Our target is bS20, a protein of the small ribosomal subunit, here from Chloroflexota.

Target sequence: MPAEKAHRRSKTKQLHNHSIMSETRTIVSAAKKAIASDEDTEQVQSLVNKAVQQLDKVAGKKLMHKNTAARSKSRLIASAKSATK

The binder is a nanobody of 124 residues, numbered sequentially along the chain, as is the target.

Starting design: QVQLQESGGGLVQPGGSLRLSCAASGRSISDSAMGWFRQAPGKGREFVASIIWIFGAIDYTDSVKGRFTISRDNAKNTMYLQMNNLKPEDTATYYCARIRSLRNVRSVESVDHWGQGTQVTVSS

Modelled complex:
């Protein structure tokens, strides 16, 4: 009974975390696509801001290591800067 | 649709300072890439400075680095250009601009909206 209940709660948590991480990948991908497609700077800025906020959120929830989140933000920003050349 | 209005131009002696303002209306500039361009008599419009809000990414043409500072006040929907140590070569009509495209930000072709311009004259 206790072990079985703990297993169900762990599995429910795992599915929830997977959903959050899937959403995070989608948000980051949308920002990358906007940069690559030379979308309007206002749209690019909005999507990049959303991605940065989401990365900070998942790092704060410890669903992503803080160093991994920092690298992802840095790479996204570098991609946008590279597009300006 | 955004409307841009420059102010703060004038006549100043070499070494002097001016602060240009670009008041925006119709749309917030808080999520827009913005810039300043200038046009001297007999010349084409050239890049001076840009600010891209996502990183605070600020760029200047080489001839104004260390003398000019671009900034913004989002609450007032206004961009500024602080111009210090002005030189006769800085004499031009100054235009604020909304930059639509990240590609070739320094090009006039990246601009989709211009202000009417404000005259800056640096002469003794």

The site on the target takes in the helical residues A34 to A36, an acidic loop from S37 to D40, the helix face from T41 to N49, and the C-terminal stretch from I77 to K85. Every structure and outcome here is a computed prediction, not a laboratory measurement. Each trial mutates the best design so far, which we call the parent.

## Trial 1: R103Y

We begin in CDR3, where the binder's R103 hydrogen-bonds to the backbone of target A36 and rests against D38. With tyrosine here, predicted binding is much weaker, and the mutant cannot be placed reliably. A flexible, positive side chain probably suits this acidic loop better than a neutral ring.

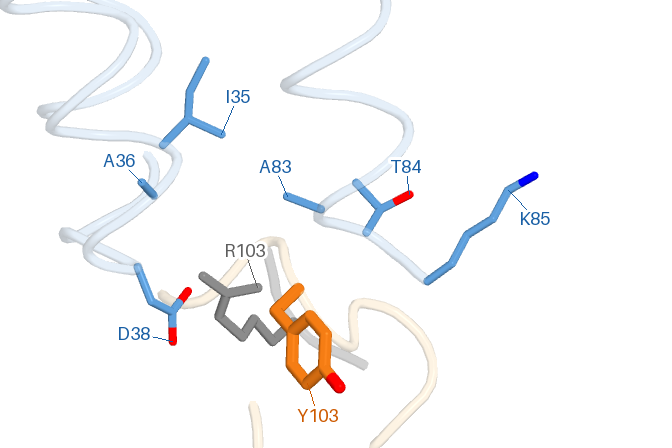
R103Y is overlaid on the parent's pose near target A36 and D38, with the old side chain gray, the new one orange and target residues blue. In every panel, a dashed line is a polar contact in that particular model; a bond that most other predictions lack is treated as absent in the text.

## Trial 2: F55D

In CDR2, the binder's F55 lies against target I77, A80 and the side chain of K81. Aspartate is strongly disfavored by the calculation, which finds no convincing arrangement for the complex. The likely cost is trading a broad nonpolar contact for a charge that prefers water.

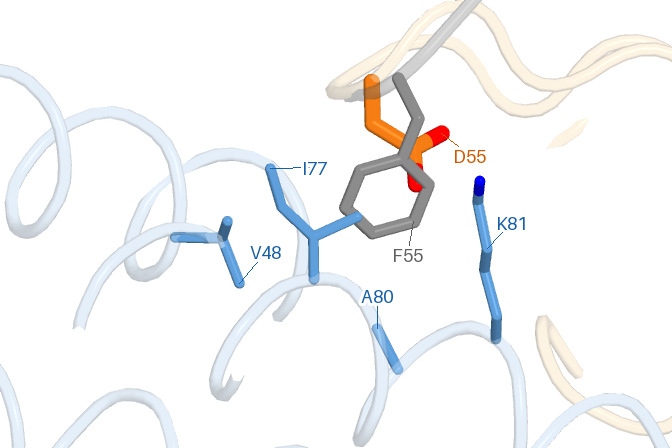
F55D is overlaid on the parent's pose near target V48, I77, A80 and K81.

## Trial 3: R27G/L102I

The binder's R27 forms a salt bridge with target E42. Its L102 touches target T41, A83 and T84, with a backbone hydrogen bond to D38. Predicted affinity decreases sharply for the pair, and the pose becomes uncertain. Glycine cannot keep the salt bridge, and isoleucine branches closer to the backbone, but we cannot tell which matters more.

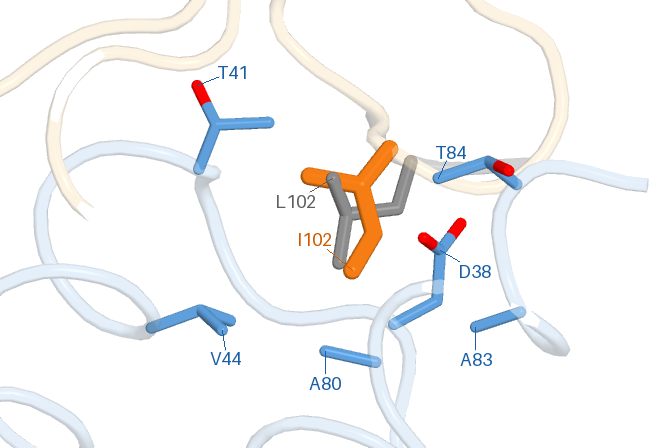
L102I is overlaid on the parent's pose near target D38, T41, A83 and T84.

## Trial 4: W53S

The binder's W53 leans on target Q45. Shrinking it to serine leaves predicted binding essentially unchanged. S53 hydrogen-bonds to the same glutamine, so a polar contact may make up for the lost packing. We keep the tryptophan.

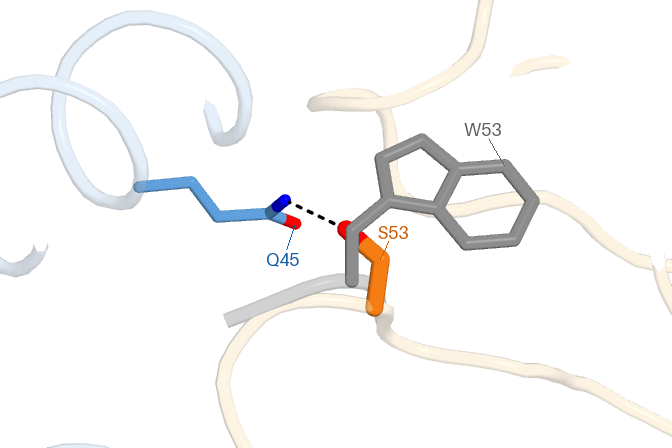
W53S is shown beside target Q45.

## Trial 5: L102Y

Now the binder's L102 changes alone, at its place against target T41, A83 and T84. Predicted binding is weaker. Tyrosine actually reaches further, adding target V44 and A80 and hydrogen-bonding to the A80 backbone. But the backbone bond to target D38 goes, as does the salt bridge from binder R98 to target D40. Although new hydrogen bonds form elsewhere, fitting the ring may disturb the grip on the acidic loop.

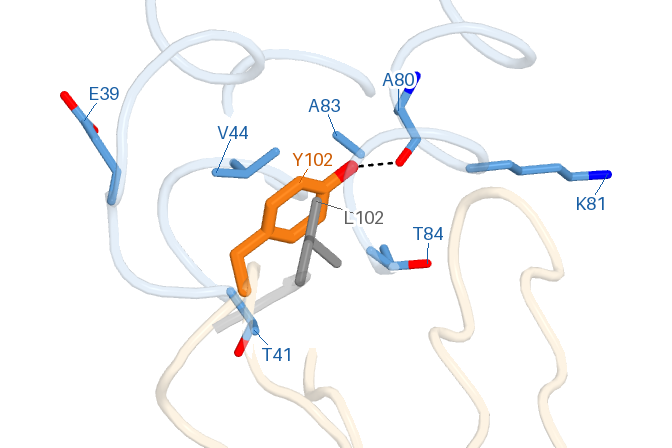
L102Y is shown among target T41, V44, A80, A83 and T84.

## Trial 6: S32D/L102E

The binder's S32 only grazes target E42 and Q45, while its L102 lies against target T41. Making both acidic greatly reduces predicted binding, and no dependable pose emerges. Repulsion from the target's acidic run, D38, E39, D40 and E42, is a plausible cause, though either mutation could be responsible.

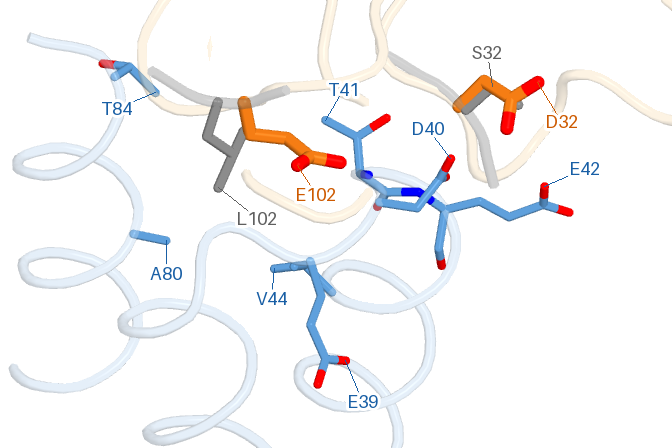
S32D/L102E is overlaid on the parent's pose near target E39, D40, T41 and E42.

## Trial 7: I99T

The binder's I99 meets the target only through a backbone hydrogen bond to T41. The calculation heavily disfavors threonine and cannot settle on a binding mode. The contacts do not explain this, since threonine has the same backbone. Perhaps isoleucine supports the shape of CDR3.

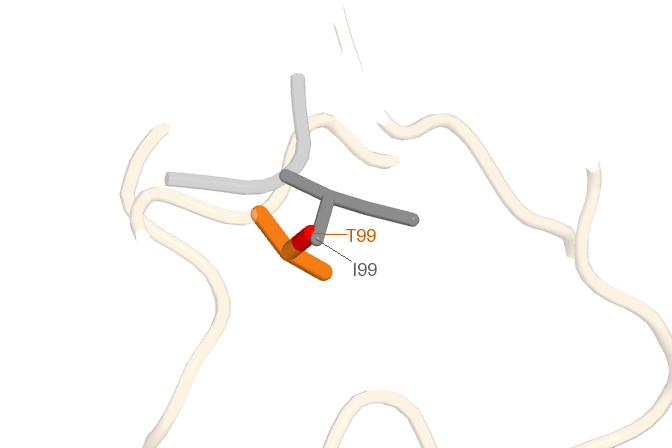
I99T is shown with no target residue close enough to be drawn.

## Trial 8: I54L

Back in CDR2, the binder's I54 covers target Q45 and V48, and its backbone hydrogen-bonds to Q45. With leucine, predicted affinity stays about level. The hydrogen bond is lost but both packing contacts survive, suggesting that the exact branching matters little. Isoleucine stays.

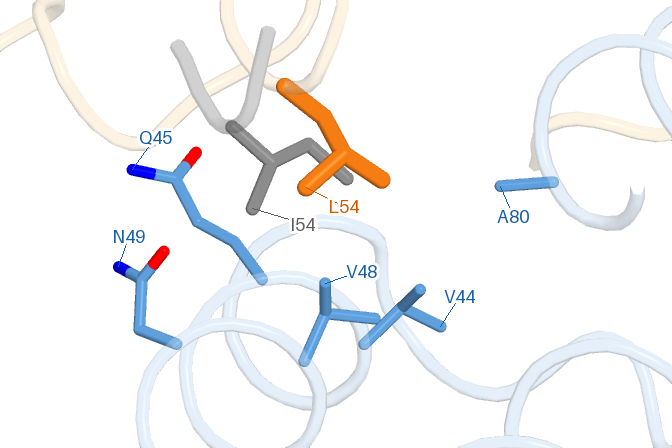
I54L is shown near target Q45 and V48.

## Trial 9: A33Y/S101N

The binder's A33 touches target T41, and its S101 hydrogen-bonds to target D38. Together, the replacements lower predicted affinity. Y33 still touches T41, and N101 lies against D38 and bonds to its backbone. Elsewhere, binder F55 loses target K81, while a couple of CDR3 contacts appear. The larger side chains may shift the fit, but neither is tested alone.

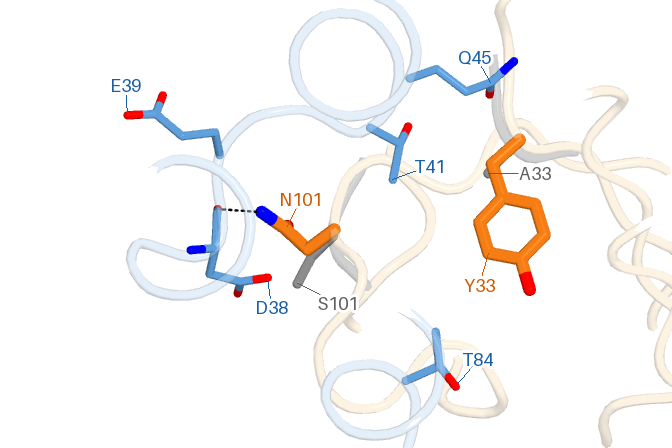
A33Y/S101N is shown near target D38 and T41.

## Trial 10: D112N

The binder's D112, in CDR3, sits close to target D40, one negative charge facing another. With asparagine, predicted binding is improved, and this design becomes the parent. N112 hardly contacts D40, so the benefit probably comes from removing repulsion while keeping nearly the same shape. In CDR1, binder S32 now rests on target E42, and binder A33 gains a backbone hydrogen bond to target T41.

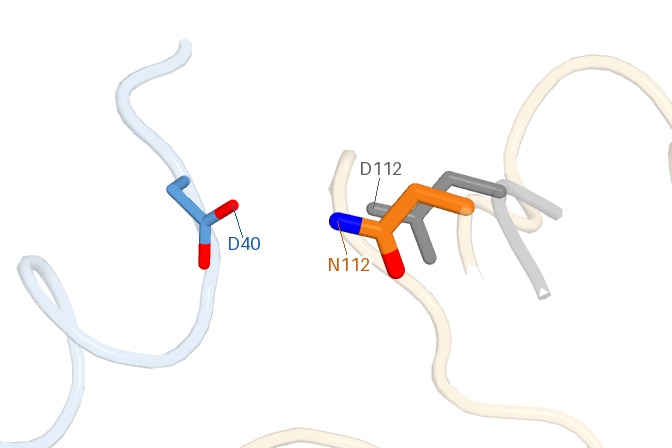
D112N is shown beside target D40.

## Trial 11: D31M/L102R

The binder's D31 lies against the like-charged target E42, with a backbone bond to Q45. Its L102 now contacts target D38, T41, A80, A83 and T84. Predicted affinity increases, and both mutations are carried forward.

M31 keeps the backbone bond and settles against target Q45 and N49. R102 hydrogen-bonds to the backbone of target A34, I35, S37 and E39, while its own backbone bonds to T41 and K85. Arginine is well suited to offering hydrogen bonds to carbonyl oxygens at the end of a helix, and methionine removes another charge conflict. Both may help, but this trial cannot divide the credit.

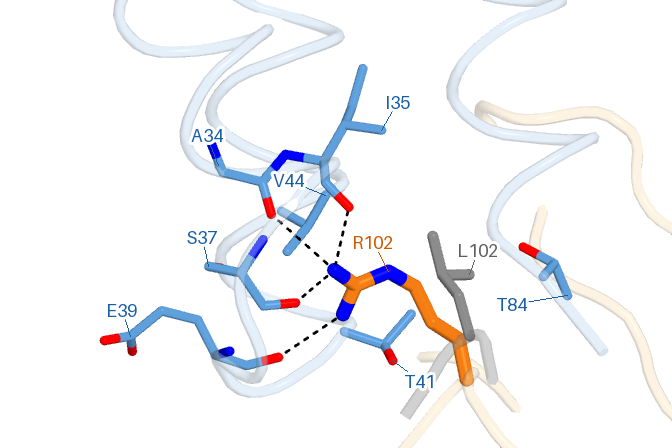
L102R is shown among target A34, I35, S37, E39 and T41.

## Trial 12: R102Y

Next, the binder's R102, with its bonds to the backbone of target A34, I35, S37 and E39, becomes tyrosine. The outcome is a large decrease in predicted affinity. Y102 lies against target T41, V44 and T84 and bonds to the T41 backbone, but those four loop-side partners are lost. With M31 held constant, this points to the arginine's charge and hydrogen bonding as important. Tyrosine has now trailed both leucine and arginine here.

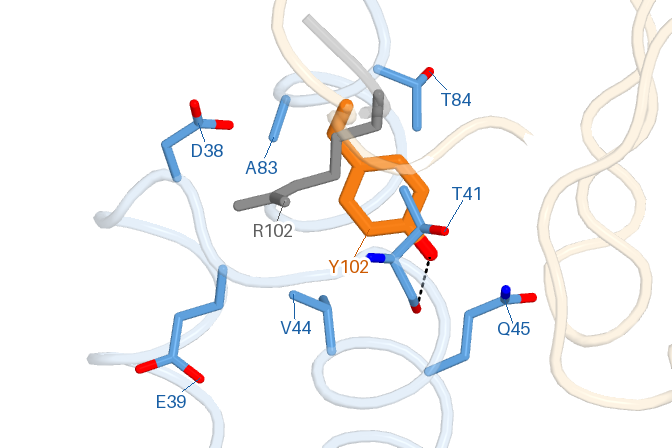
R102Y is shown near target T41, V44 and T84.

## Trial 13: I54V

In the current parent, binder I54 touches target Q45, V48 and N49. Valine makes no appreciable difference to predicted binding. It keeps all three contacts and the backbone bond to Q45. As with leucine, a similar aliphatic side chain seems sufficient, and the parent stands.

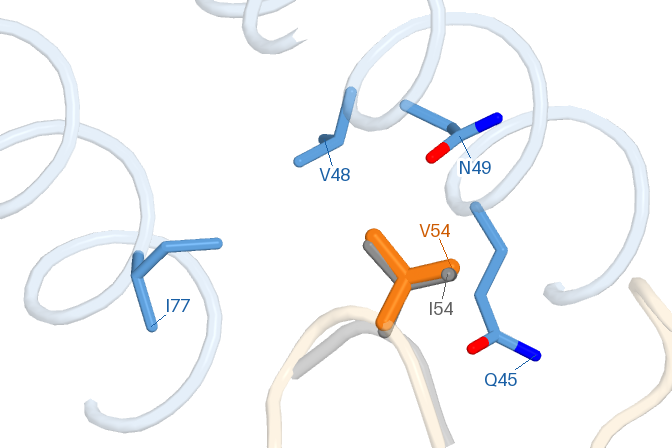
I54V is shown near target Q45, V48 and N49.

## Trial 14: F55L/N104D

The binder's F55 now spans target V44, Q45, V48 and A80, while its N104 just brushes target K85. The pair is disfavored by the calculation. L55 contacts only target A80 and K81, and D104 stays at the fringe of K85. Binder R102 and R103 each lose a bond to the target loop's backbone. Reduced nonpolar coverage, the added negative charge, or both could be the reason.

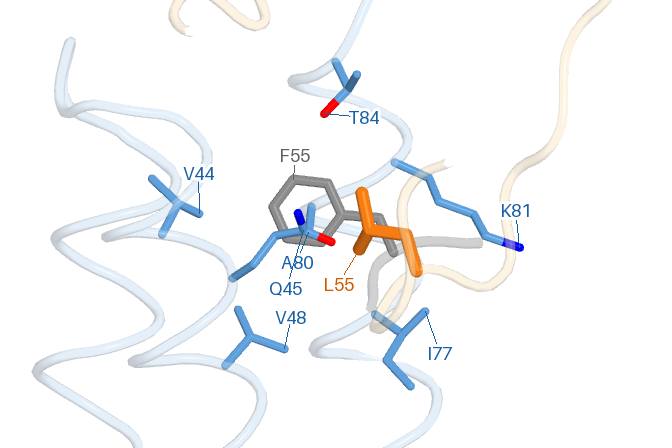
F55L is shown near target V44, V48, A80 and K81.

## Trial 15: I52P

The binder's I52, in CDR2, rests on target Q45. With proline, predicted binding is far weaker, and there is no trustworthy pose to inspect. Proline restricts the backbone and removes its amide hydrogen, which may distort the loop carrying binder residues 53 to 55.

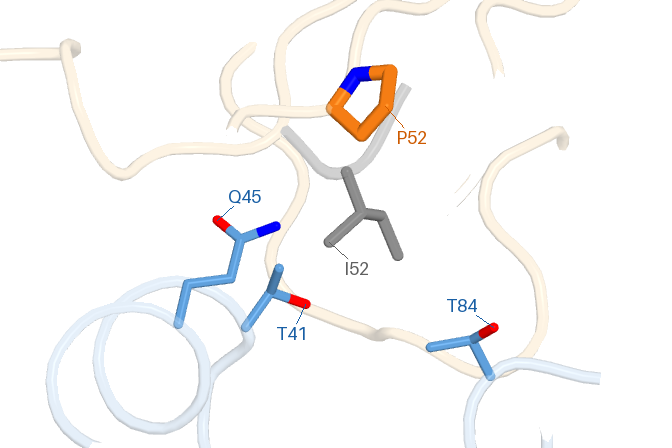
I52P is shown near target T41, Q45 and T84.

## Trial 16: S32A

In this parent, binder S32 hydrogen-bonds to target E42. Alanine gives stronger predicted binding, and we keep it. A32 makes only glancing contact with target E42 and Q45, and binder R103 loses a bond to the backbone of target A83, so the contacts do not account for the gain. Possibly the serine's bond did not repay the cost of taking its hydroxyl out of water.

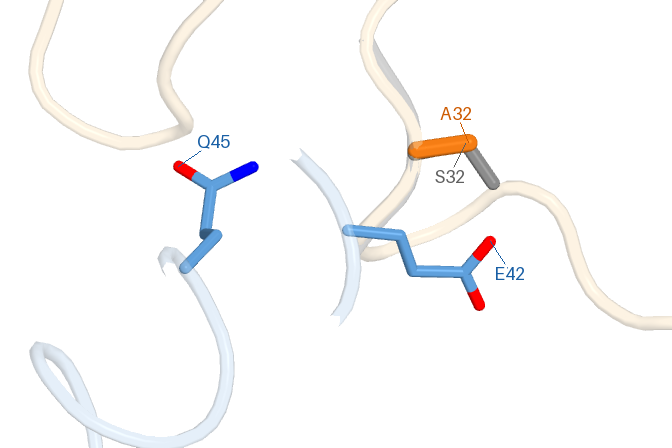
S32A is shown near target E42 and Q45.

## What the target wants

The best design overall carries D31M/S32A/L102R/D112N. Its predicted binding is much stronger than that of the start, with moderate confidence in the modelled interface.

Final design: QVQLQESGGGLVQPGGSLRLSCAASGRSISMAAMGWFRQAPGKGREFVASIIWIFGAIDYTDSVKGRFTISRDNAKNTMYLQMNNLKPEDTATYYCARIRSRRNVRSVESVNHWGQGTQVTVSS

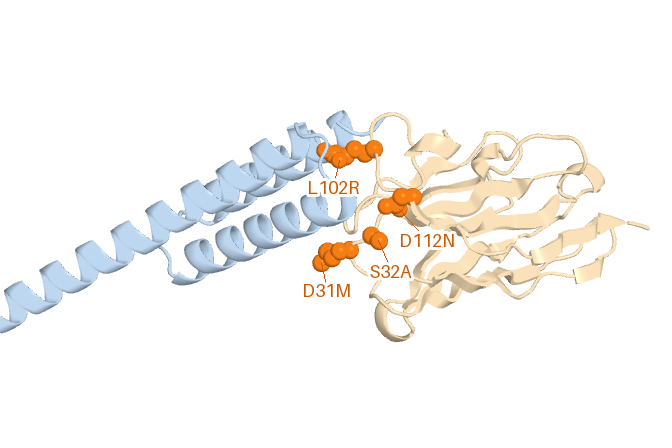
The final complex shows the target in pale blue, the binder in pale orange and the mutated side chains as orange spheres.

The predictions favor positive, hydrogen-bonding side chains around the target's acidic loop. Binder R102 engages the backbone of target A34, I35, S37 and E39, and binder R103 bonds to A36 and S37 and forms a salt bridge with D38. Binder R27 and R98 pair with target E42, and R98 also with D40, though neither arginine is tested alone. Nearby, the calculation prefers neutral binder residues: asparagine at 112, alanine at 32 and, as part of a pair, methionine at 31.

On the target's helices, the predictions favor nonpolar cover, with binder F55 against target V48 and I77. Binder position 54 accepts isoleucine, leucine or valine. Binder W53 packs widely in the final model, although serine was tolerated in the starting design.

The changes to avoid, by these predictions, are acidic binder residues facing the acidic loop or replacing F55, tyrosine at 102 or 103, proline at 52 and threonine at 99.